A nanobody against L-2-amino-thiazoline-4-carboxylic acid hydrolase

The surface that the nanobody covered on this bacterial hydrolase was made up of helices, loops and a short stretch of strand, with both hydrophobic and charged side chains. All structures and binding effects described here were predicted by computation, and none was measured.

Target: MSEQGEKVKLRYCESGPLHLDFHRTTNGTIAYIREKYGVEFLREIIRRTAHDVYRAIHEDLKRGDPEHLVAHWQHFMEREEADFTISRDGEEITMVVRRCPAYAWVLKRGIVPDEAFCEQTIALNNAFAEGTPFEITTKVTGEGMCVQTIRRRRDDTK

Starting nanobody: EVQLVESGGGLVQPGGSLRLSCAASGYTVSTYTNGWYRQAPGKGREFVAAIFKSGGTYYADSVKGRFTISRDNSKNTVYLQMNSLRAEDTAVYYCAAMALRYDEEGYWGQGTQVTVSS

Computed backbone of the complex, before any changes:
Amino acid sequence: MSEQGEKVKLRYCESGPLHLDFHRTTNGTIAYIREKYGVEFLREIIRRTAHDVYRAIHEDLKRGDPEHLVAHWQHFMEREEADFTISRDGEEITMVVRRCPAYAWVLKRGIVPDEAFCEQTIALNNAFAEGTPFEITTKVTGEGMCVQTIRRRRDDTK
Amino acid sequence: EVQLVESGGGLVQPGGSLRLSCAASGYTVSTYTNGWYRQAPGKGREFVAAIFKSGGTYYADSVKGRFTISRDNSKNTVYLQMNSLRAEDTAVYYCAAMALRYDEEGYWGQGTQVTVSS
Repeated sequence: MSEQGEKVKLRYCESGPLHLDFHRTTNGTIAYIREKYGVEFLREIIRRTAHDVYRAIHEDLKRGDPEHLVAHWQHFMEREEADFTISRDGEEITMVVRRCPAYAWVLKRGIVPDEAFCEQTIALNNAFAEGTPFEITTKVTGEGMCVQTIRRRRDDTK
Repeated sequence: EVQLVESGGGLVQPGGSLRLSCAASGYTVSTYTNGWYRQAPGKGREFVAAIFKSGGTYYADSVKGRFTISRDNSKNTVYLQMNSLRAEDTAVYYCAAMALRYDEEGYWGQGTQVTVSS
């Protein structure tokens, strides 16, 4: 599954004429929601997607098991032919994305990623961490580049 | 009414340098994301570089470290400095004012030929 369903638009054309790429449609939908309803509403939609659409991943995280999320990361990035590496250092899991496929895809079409384009990742990871023993962070390190980290909270945190 | 005019192409030996210019009229370059694309004979159009409204830049892997995109807002012009040129850089280079939304059309120049041969 490449992307979660979006409440305001469903793009579905596997056998029709040449259709818009999925990432272009996602970019346009993000821009529309941000402009019409604001970025906080966009984040709330993404939060619900994490908890409702990706419930199985979120439930595993709540049980202290990050492997479903890691498998999802691996599967998505491989399917999209991303330039990425997932590594482990102790219990810390890090994904370095050196060329985001969604970002590259819209640029190839001469289209600018919206200023909130990366919220589909940032807000999703934040929402996955809610109610779990993990901190899940996303740091944008450049255009089309980011580092995502899963780390178990230390026992000195509240 | 928007026009983009590329210049600075030509014949150059491998390892050489060229600077392409893209003079824009009908819009202000600082209000768009501007890009360079190229098309070699018999191939599809390939992304080369972009400069965002913020001034941030993004490069295709094949040119990173060799090419630099820049702009001069006072001249309403976008540049592509091409160093360490290789035969595979041979193409028609197009300047673009990139579309901001999926329902908008971007603007494209007519292209300038760059040929790298020994």

Residues are numbered sequentially along each chain, not by an antibody scheme. At the start, the binder's F47, F52, Y58 and M98 lay against the target's helical L107, while T33 and A99 met the loop from G110 to V112. The binder's D61 and R101 formed salt bridges with the target's R99 and E35, respectively. Each variant was made from the working design, the best so far, and compared with it.

Versus the starting design, the D103N variant was predicted to be an about equally good binder. The binder's D103, in CDR3, had only grazed the target's R24, and asparagine made no lasting contact. A charge so loosely engaged apparently contributed little, and D103 was kept.

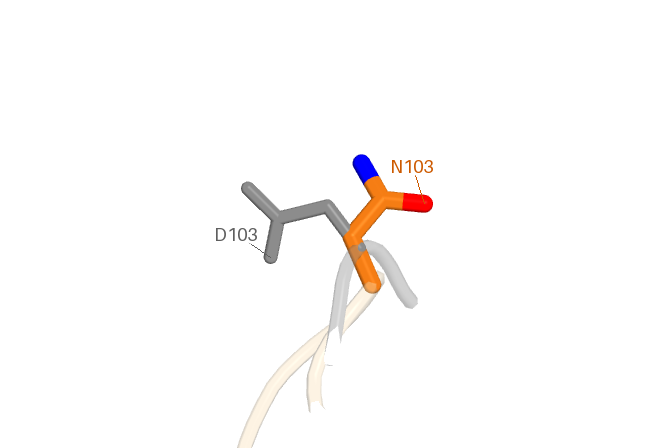
D103N, with no target residue near enough to draw; close-ups show the old side chain in gray, the new in orange and target residues in blue. Each close-up shows one of several predicted models, with close polar atoms joined by dashes; the discussion ignores those that don't recur across predictions.

T33Q, in CDR1, likely gave a poorer binder. Threonine had rested against the target's V112, whereas the glutamine variant could not be placed reliably. A short, branched side chain may suit that nonpolar neighbor better than a long, polar one. T33 stayed.

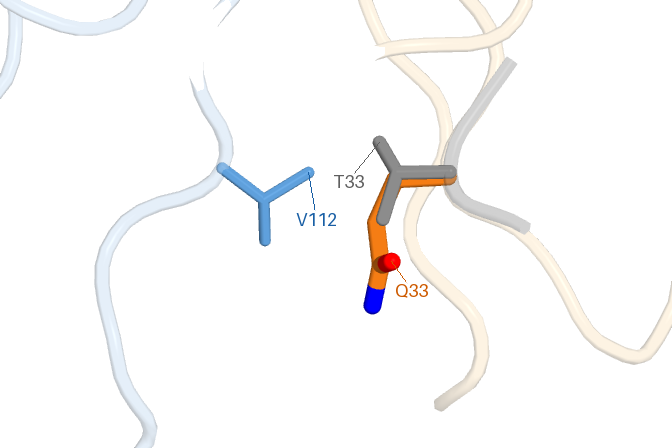
T33Q with the target's V112.

Introducing D103S left the predicted affinity essentially unchanged. Serine, like asparagine, gave up the faint touch on the target's R24 and found no steady partner, which again suggested an undemanding position. The mutation was not adopted.

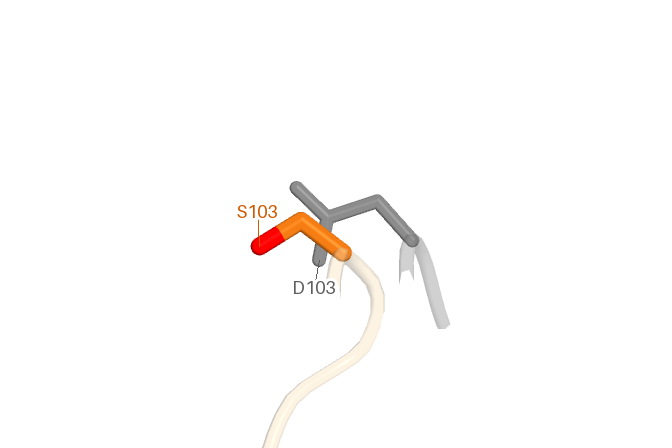
D103S, with no target residue close enough to be drawn.

As far as modelled binding went, F52Q/D103L was detrimental. In CDR2, F52 had spread its ring across the target's Y103, L107, V112 and E143, while the binder's D103 was peripheral. The variant's position on the target was uncertain. Losing the ring seemed the likelier cause, although the mutations were not separated, and both were dropped.

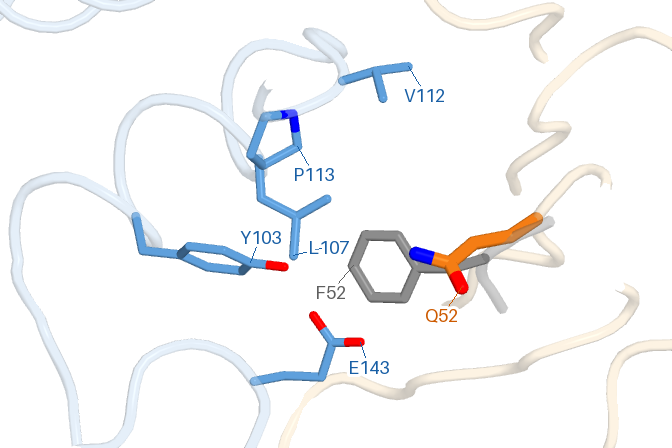
F52Q with the target's Y103, L107, V112, P113 and E143.

In the model, M98H appeared to leave the binder worse at binding. This CDR3 methionine had lain against the target's L107 and G110, and with histidine no dependable complex emerged. A rigid, polar ring may fit there less well than a flexible, nonpolar chain. M98 was retained.

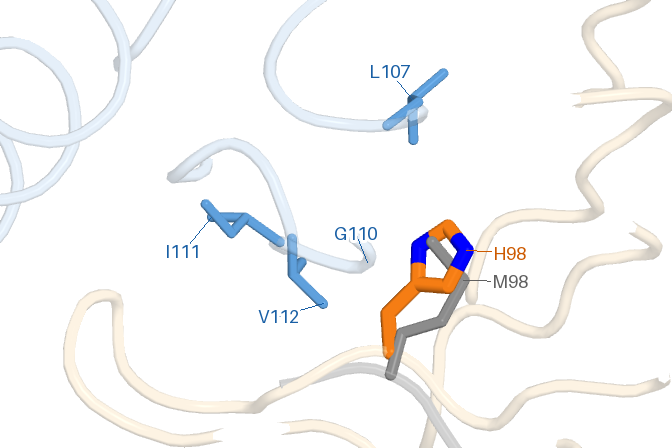
M98H with the target's L107, G110, I111 and V112.

The predicted effect of A99G/R101K, both in CDR3, was improved engagement of the target. A99 had made backbone hydrogen bonds with the target's G110 and V112 and touched I111, but glycine only brushed V112. Lysine gave up R101's salt bridge to E35, and the binder's M98 also left L107.

The gains lay elsewhere: the binder's Y37 settled against the target's L107, S54 hydrogen-bonded to E143, and D103 made a backbone hydrogen bond with R24. Glycine's flexibility may have let the binder reseat itself, but neither mutation could be credited alone. Both entered the working design.

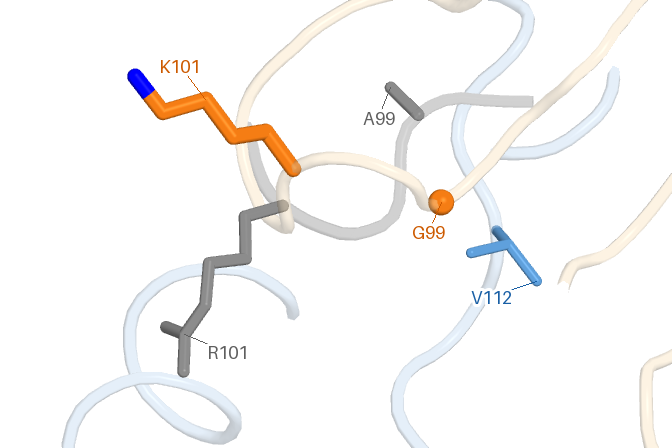
A99G/R101K with the target's V112, the old binder laid onto the new pose.

Against this new working design, the D103S variant was predicted to bind about equally well. Aspartate now had both a salt bridge and a backbone hydrogen bond with the target's R24, whereas serine merely skimmed I111. The binder's S54 also lost its hydrogen bond to E143. These polar links seemed dispensable, perhaps because water competes well for such groups. D103 remained.

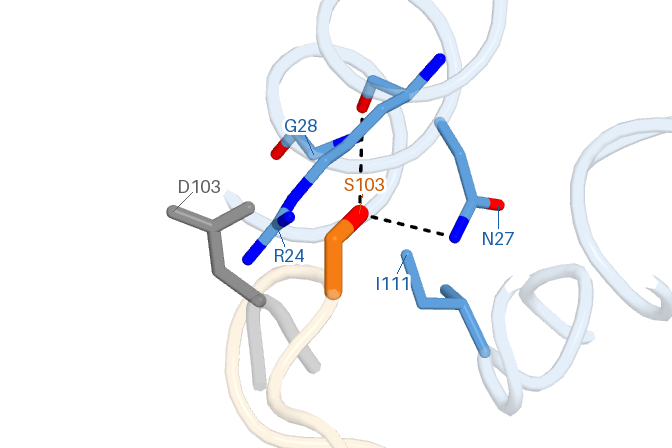
D103S with the target's R24, N27, G28 and I111.

G106P, in CDR3, likely made a better binder. Glycine had scarcely reached the target's G110, but proline sat against it. The binder's M98 gained contact with V112, while Y37 lost its packing against L107. A target glycine leaves backbone exposed for a compact ring to cover, and proline may also have stiffened the binder's loop. P106 was carried forward.

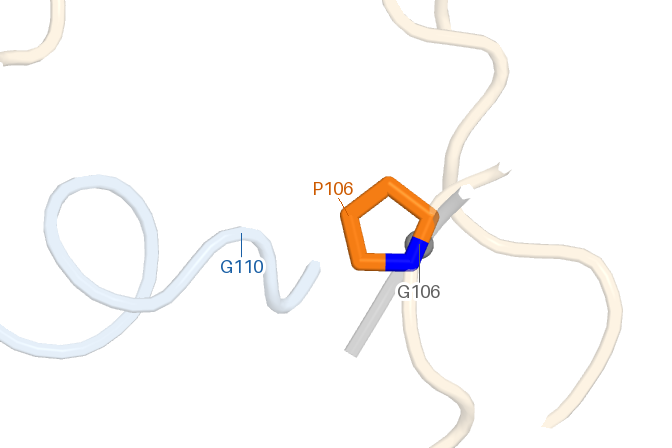
G106P with the target's G110.

Introducing Y102M made no appreciable difference to the computed affinity. The CDR3 tyrosine had lain along the target's G28, A31 and E35, and methionine kept A31 and E35. An aromatic ring seemed unnecessary here, but the swap offered no advantage, so Y102 stayed.

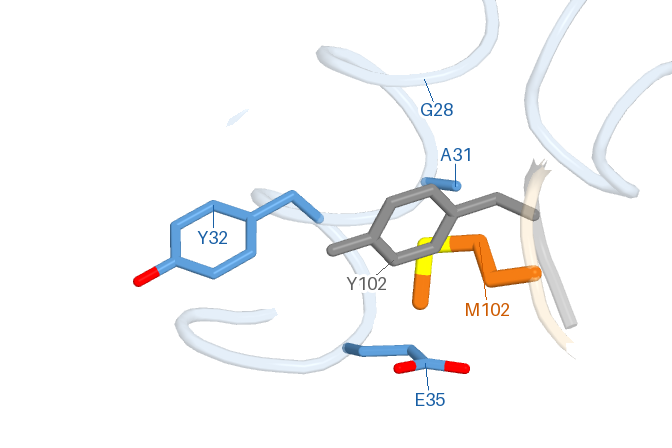
Y102M with the target's G28, A31, Y32 and E35.

For predicted binding, the CDR2 pair G56P/Y58I was strongly detrimental. G56 had been just within reach of the target's E143, and Y58 had covered Y103, L107 and E143. The variant had no trustworthy placement. Proline could have distorted the loop, or isoleucine could have failed to replace the ring's flat face. Neither was kept.

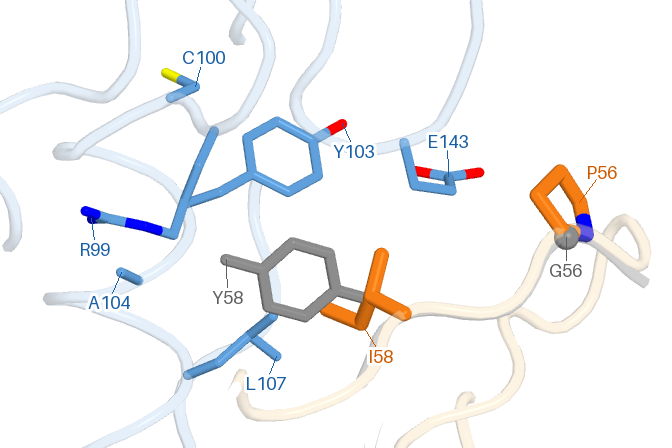
G56P/Y58I laid onto the earlier design's pose, with the target's R99, C100, Y103, A104, L107 and E143.

In the model, Y58F appeared to leave the binder better at binding. The ring kept the target's Y103 and L107, left E143, and gained R99, A104 and G144. Next door, the binder's Y59 formed a backbone hydrogen bond with R99. Removing the hydroxyl probably let the ring settle into a largely nonpolar site without burying a polar group. F58 joined the working design.

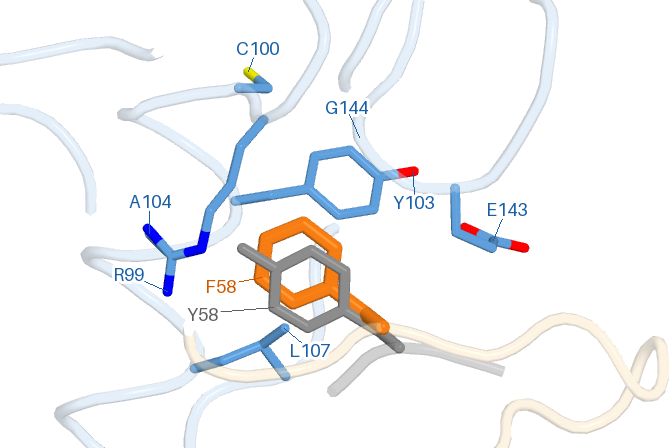
Y58F with the target's R99, C100, Y103, A104, L107, E143 and G144.

With S54Q/P106R, predicted engagement of the target was greatly reduced. Glutamine lost the hydrogen bond from S54, in CDR2, to the target's E143, while arginine still touched G110 as proline had. That bond had vanished earlier without evident cost, so the contacts did not explain so large a drop. Extra bulk or lost rigidity may have mattered, and the pair was discarded.

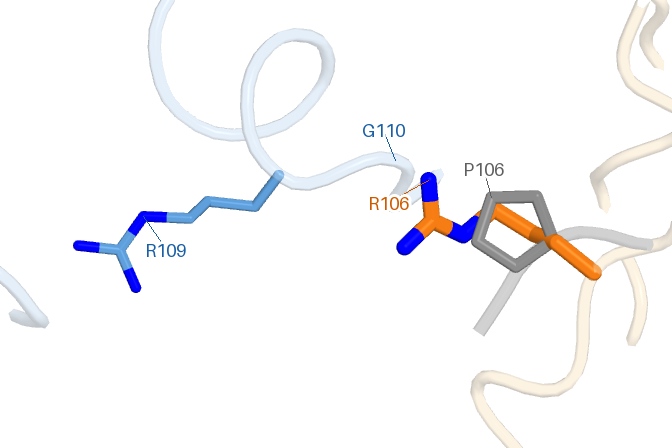
P106R with the target's R109 and G110.

Versus the working design, the F58Q variant was predicted to be a far weaker binder. Phenylalanine had spanned the target's R99, Y103, A104, L107 and G144, and glutamine held only L107. As with the gain from tyrosine to phenylalanine, this suggested a site suited to a broad, nonpolar face. F58 was kept.

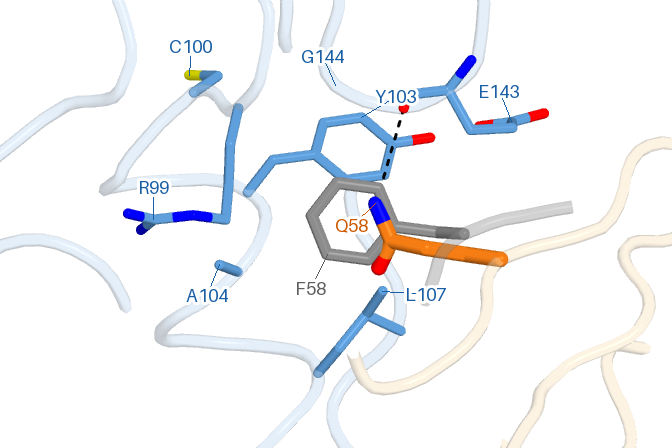
F58Q with the target's R99, C100, Y103, A104, L107, E143 and G144.

F52P/S54N likely gave a much poorer binder. F52 had by now been covering the target's P113 as well as Y103, L107, V112 and E143, and S54 had bonded to E143. The variant could not be positioned with any certainty. Proline removes the aromatic surface and constrains the backbone, though asparagine may have shared the blame. Both were rejected.

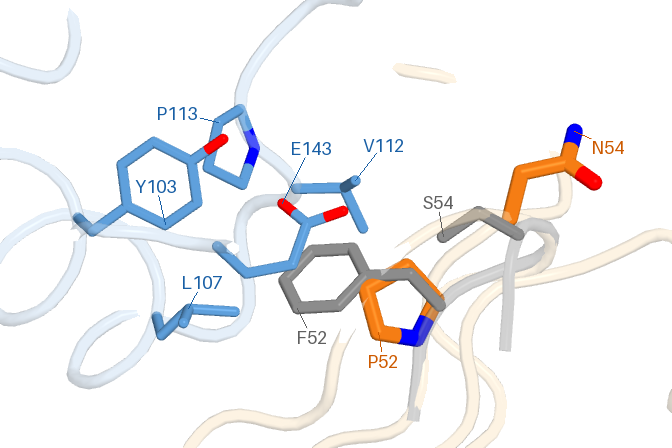
F52P/S54N laid onto the earlier design's pose, with the target's Y103, L107, V112, P113 and E143.

Introducing Y102N left the expected affinity about where it was. Tyrosine had been hydrogen-bonding to the backbone of the target's G28 and leaning on A31, while asparagine held no stable contact. Together with the methionine variant, this implied that the position added little. Y102 remained.

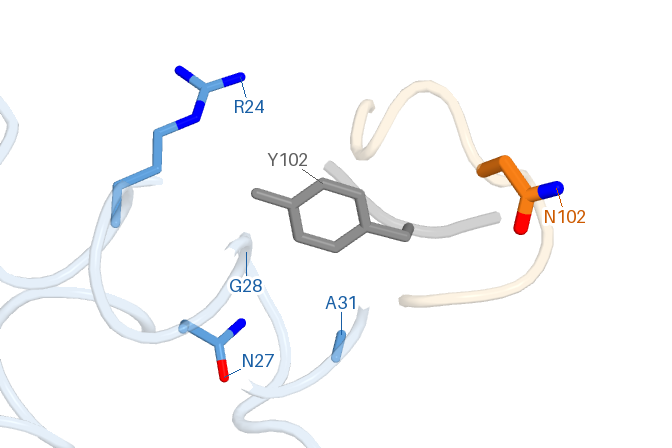
Y102N with the target's R24, N27, G28 and A31.

As far as computed binding went, M98W was highly detrimental. Methionine had fitted against the target's G110 and V112, and the tryptophan variant found no convincing seat. Since histidine had also fared worse, the space beside this target loop probably suited a slender, pliable chain better than a ring. M98 stayed.

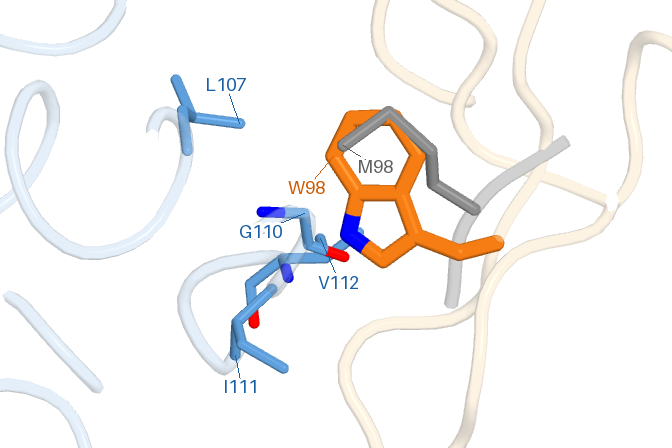
M98W laid onto the earlier design's pose, with the target's L107, G110, I111 and V112.

In the model, F52L appeared to leave the binder far worse at binding. Leucine kept the target's Y103 and E143 but lost L107, V112 and P113. Elsewhere, the binder's Y37 gained a hydrogen bond to the backbone of G110, and D103 lost its salt bridge with R24. This single mutation suggested that hydrophobicity alone was insufficient, and that the ring's reach mattered. F52 was retained.

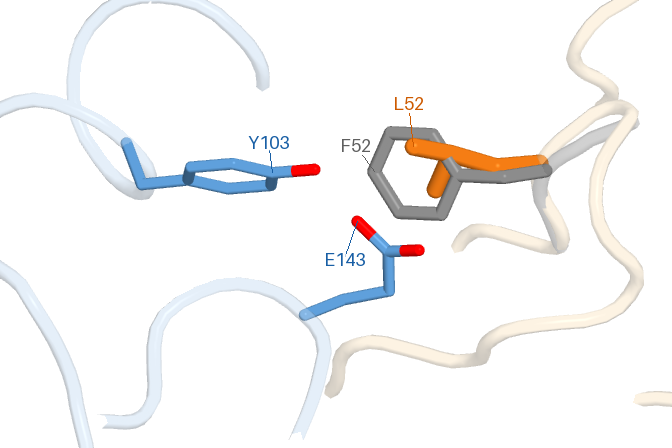
F52L with the target's Y103 and E143, the old binder laid onto the new pose.

The predicted effect of F52N/M98W was a steep fall in target engagement. It replaced both the ring spanning the target's Y103, L107 and V112 and the methionine against G110 and V112, and no reliable arrangement resulted. M98W had been very damaging alone, so asparagine's share could not be judged. Neither was adopted.

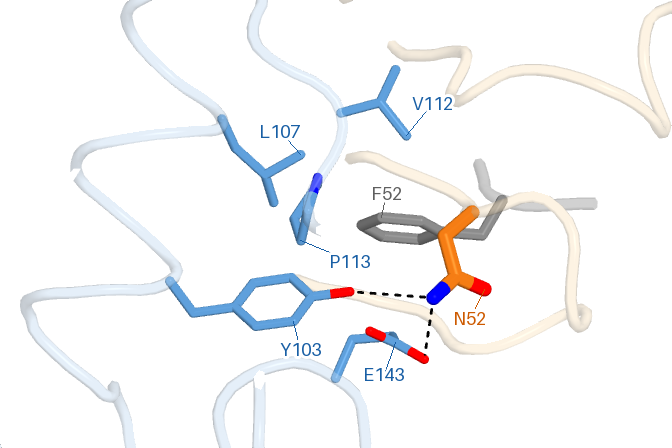
F52N with the target's Y103, L107, V112, P113 and E143.

The best design overall carried Y58F/A99G/R101K/G106P. It was predicted to bind far better than the starting nanobody, with moderate confidence in the modelled interface.

Final nanobody: EVQLVESGGGLVQPGGSLRLSCAASGYTVSTYTNGWYRQAPGKGREFVAAIFKSGGTFYADSVKGRFTISRDNSKNTVYLQMNSLRAEDTAVYYCAAMGLKYDEEPYWGQGTQVTVSS

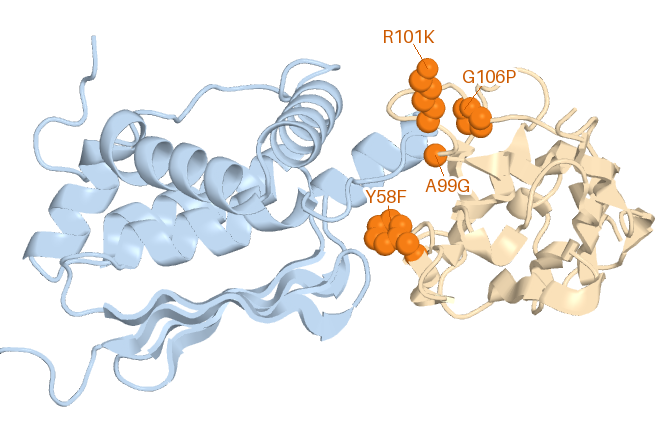
The whole final complex, with the target in pale blue, the binder in pale orange and side chains that differ from the start as orange spheres.

Taken together, the predictions favored nonpolar cover over the target's Y103, L107 and the loop from G110 to P113. They preferred phenylalanine at binder positions 52 and 58, flexible methionine at 98, compact threonine at 33 and proline at 106, with G99 and K101 supported only as a pair. The framework residues Y37, F47 and D61 also met the target but were never varied. Binder positions 102 and 103, facing the target's R24 to E35, tolerated the substitutions tried singly. The changes to avoid, by these predictions, were loss of the aromatic ring at 52 or 58, a ring at 98, glutamine at 33, and the combination S54Q/P106R.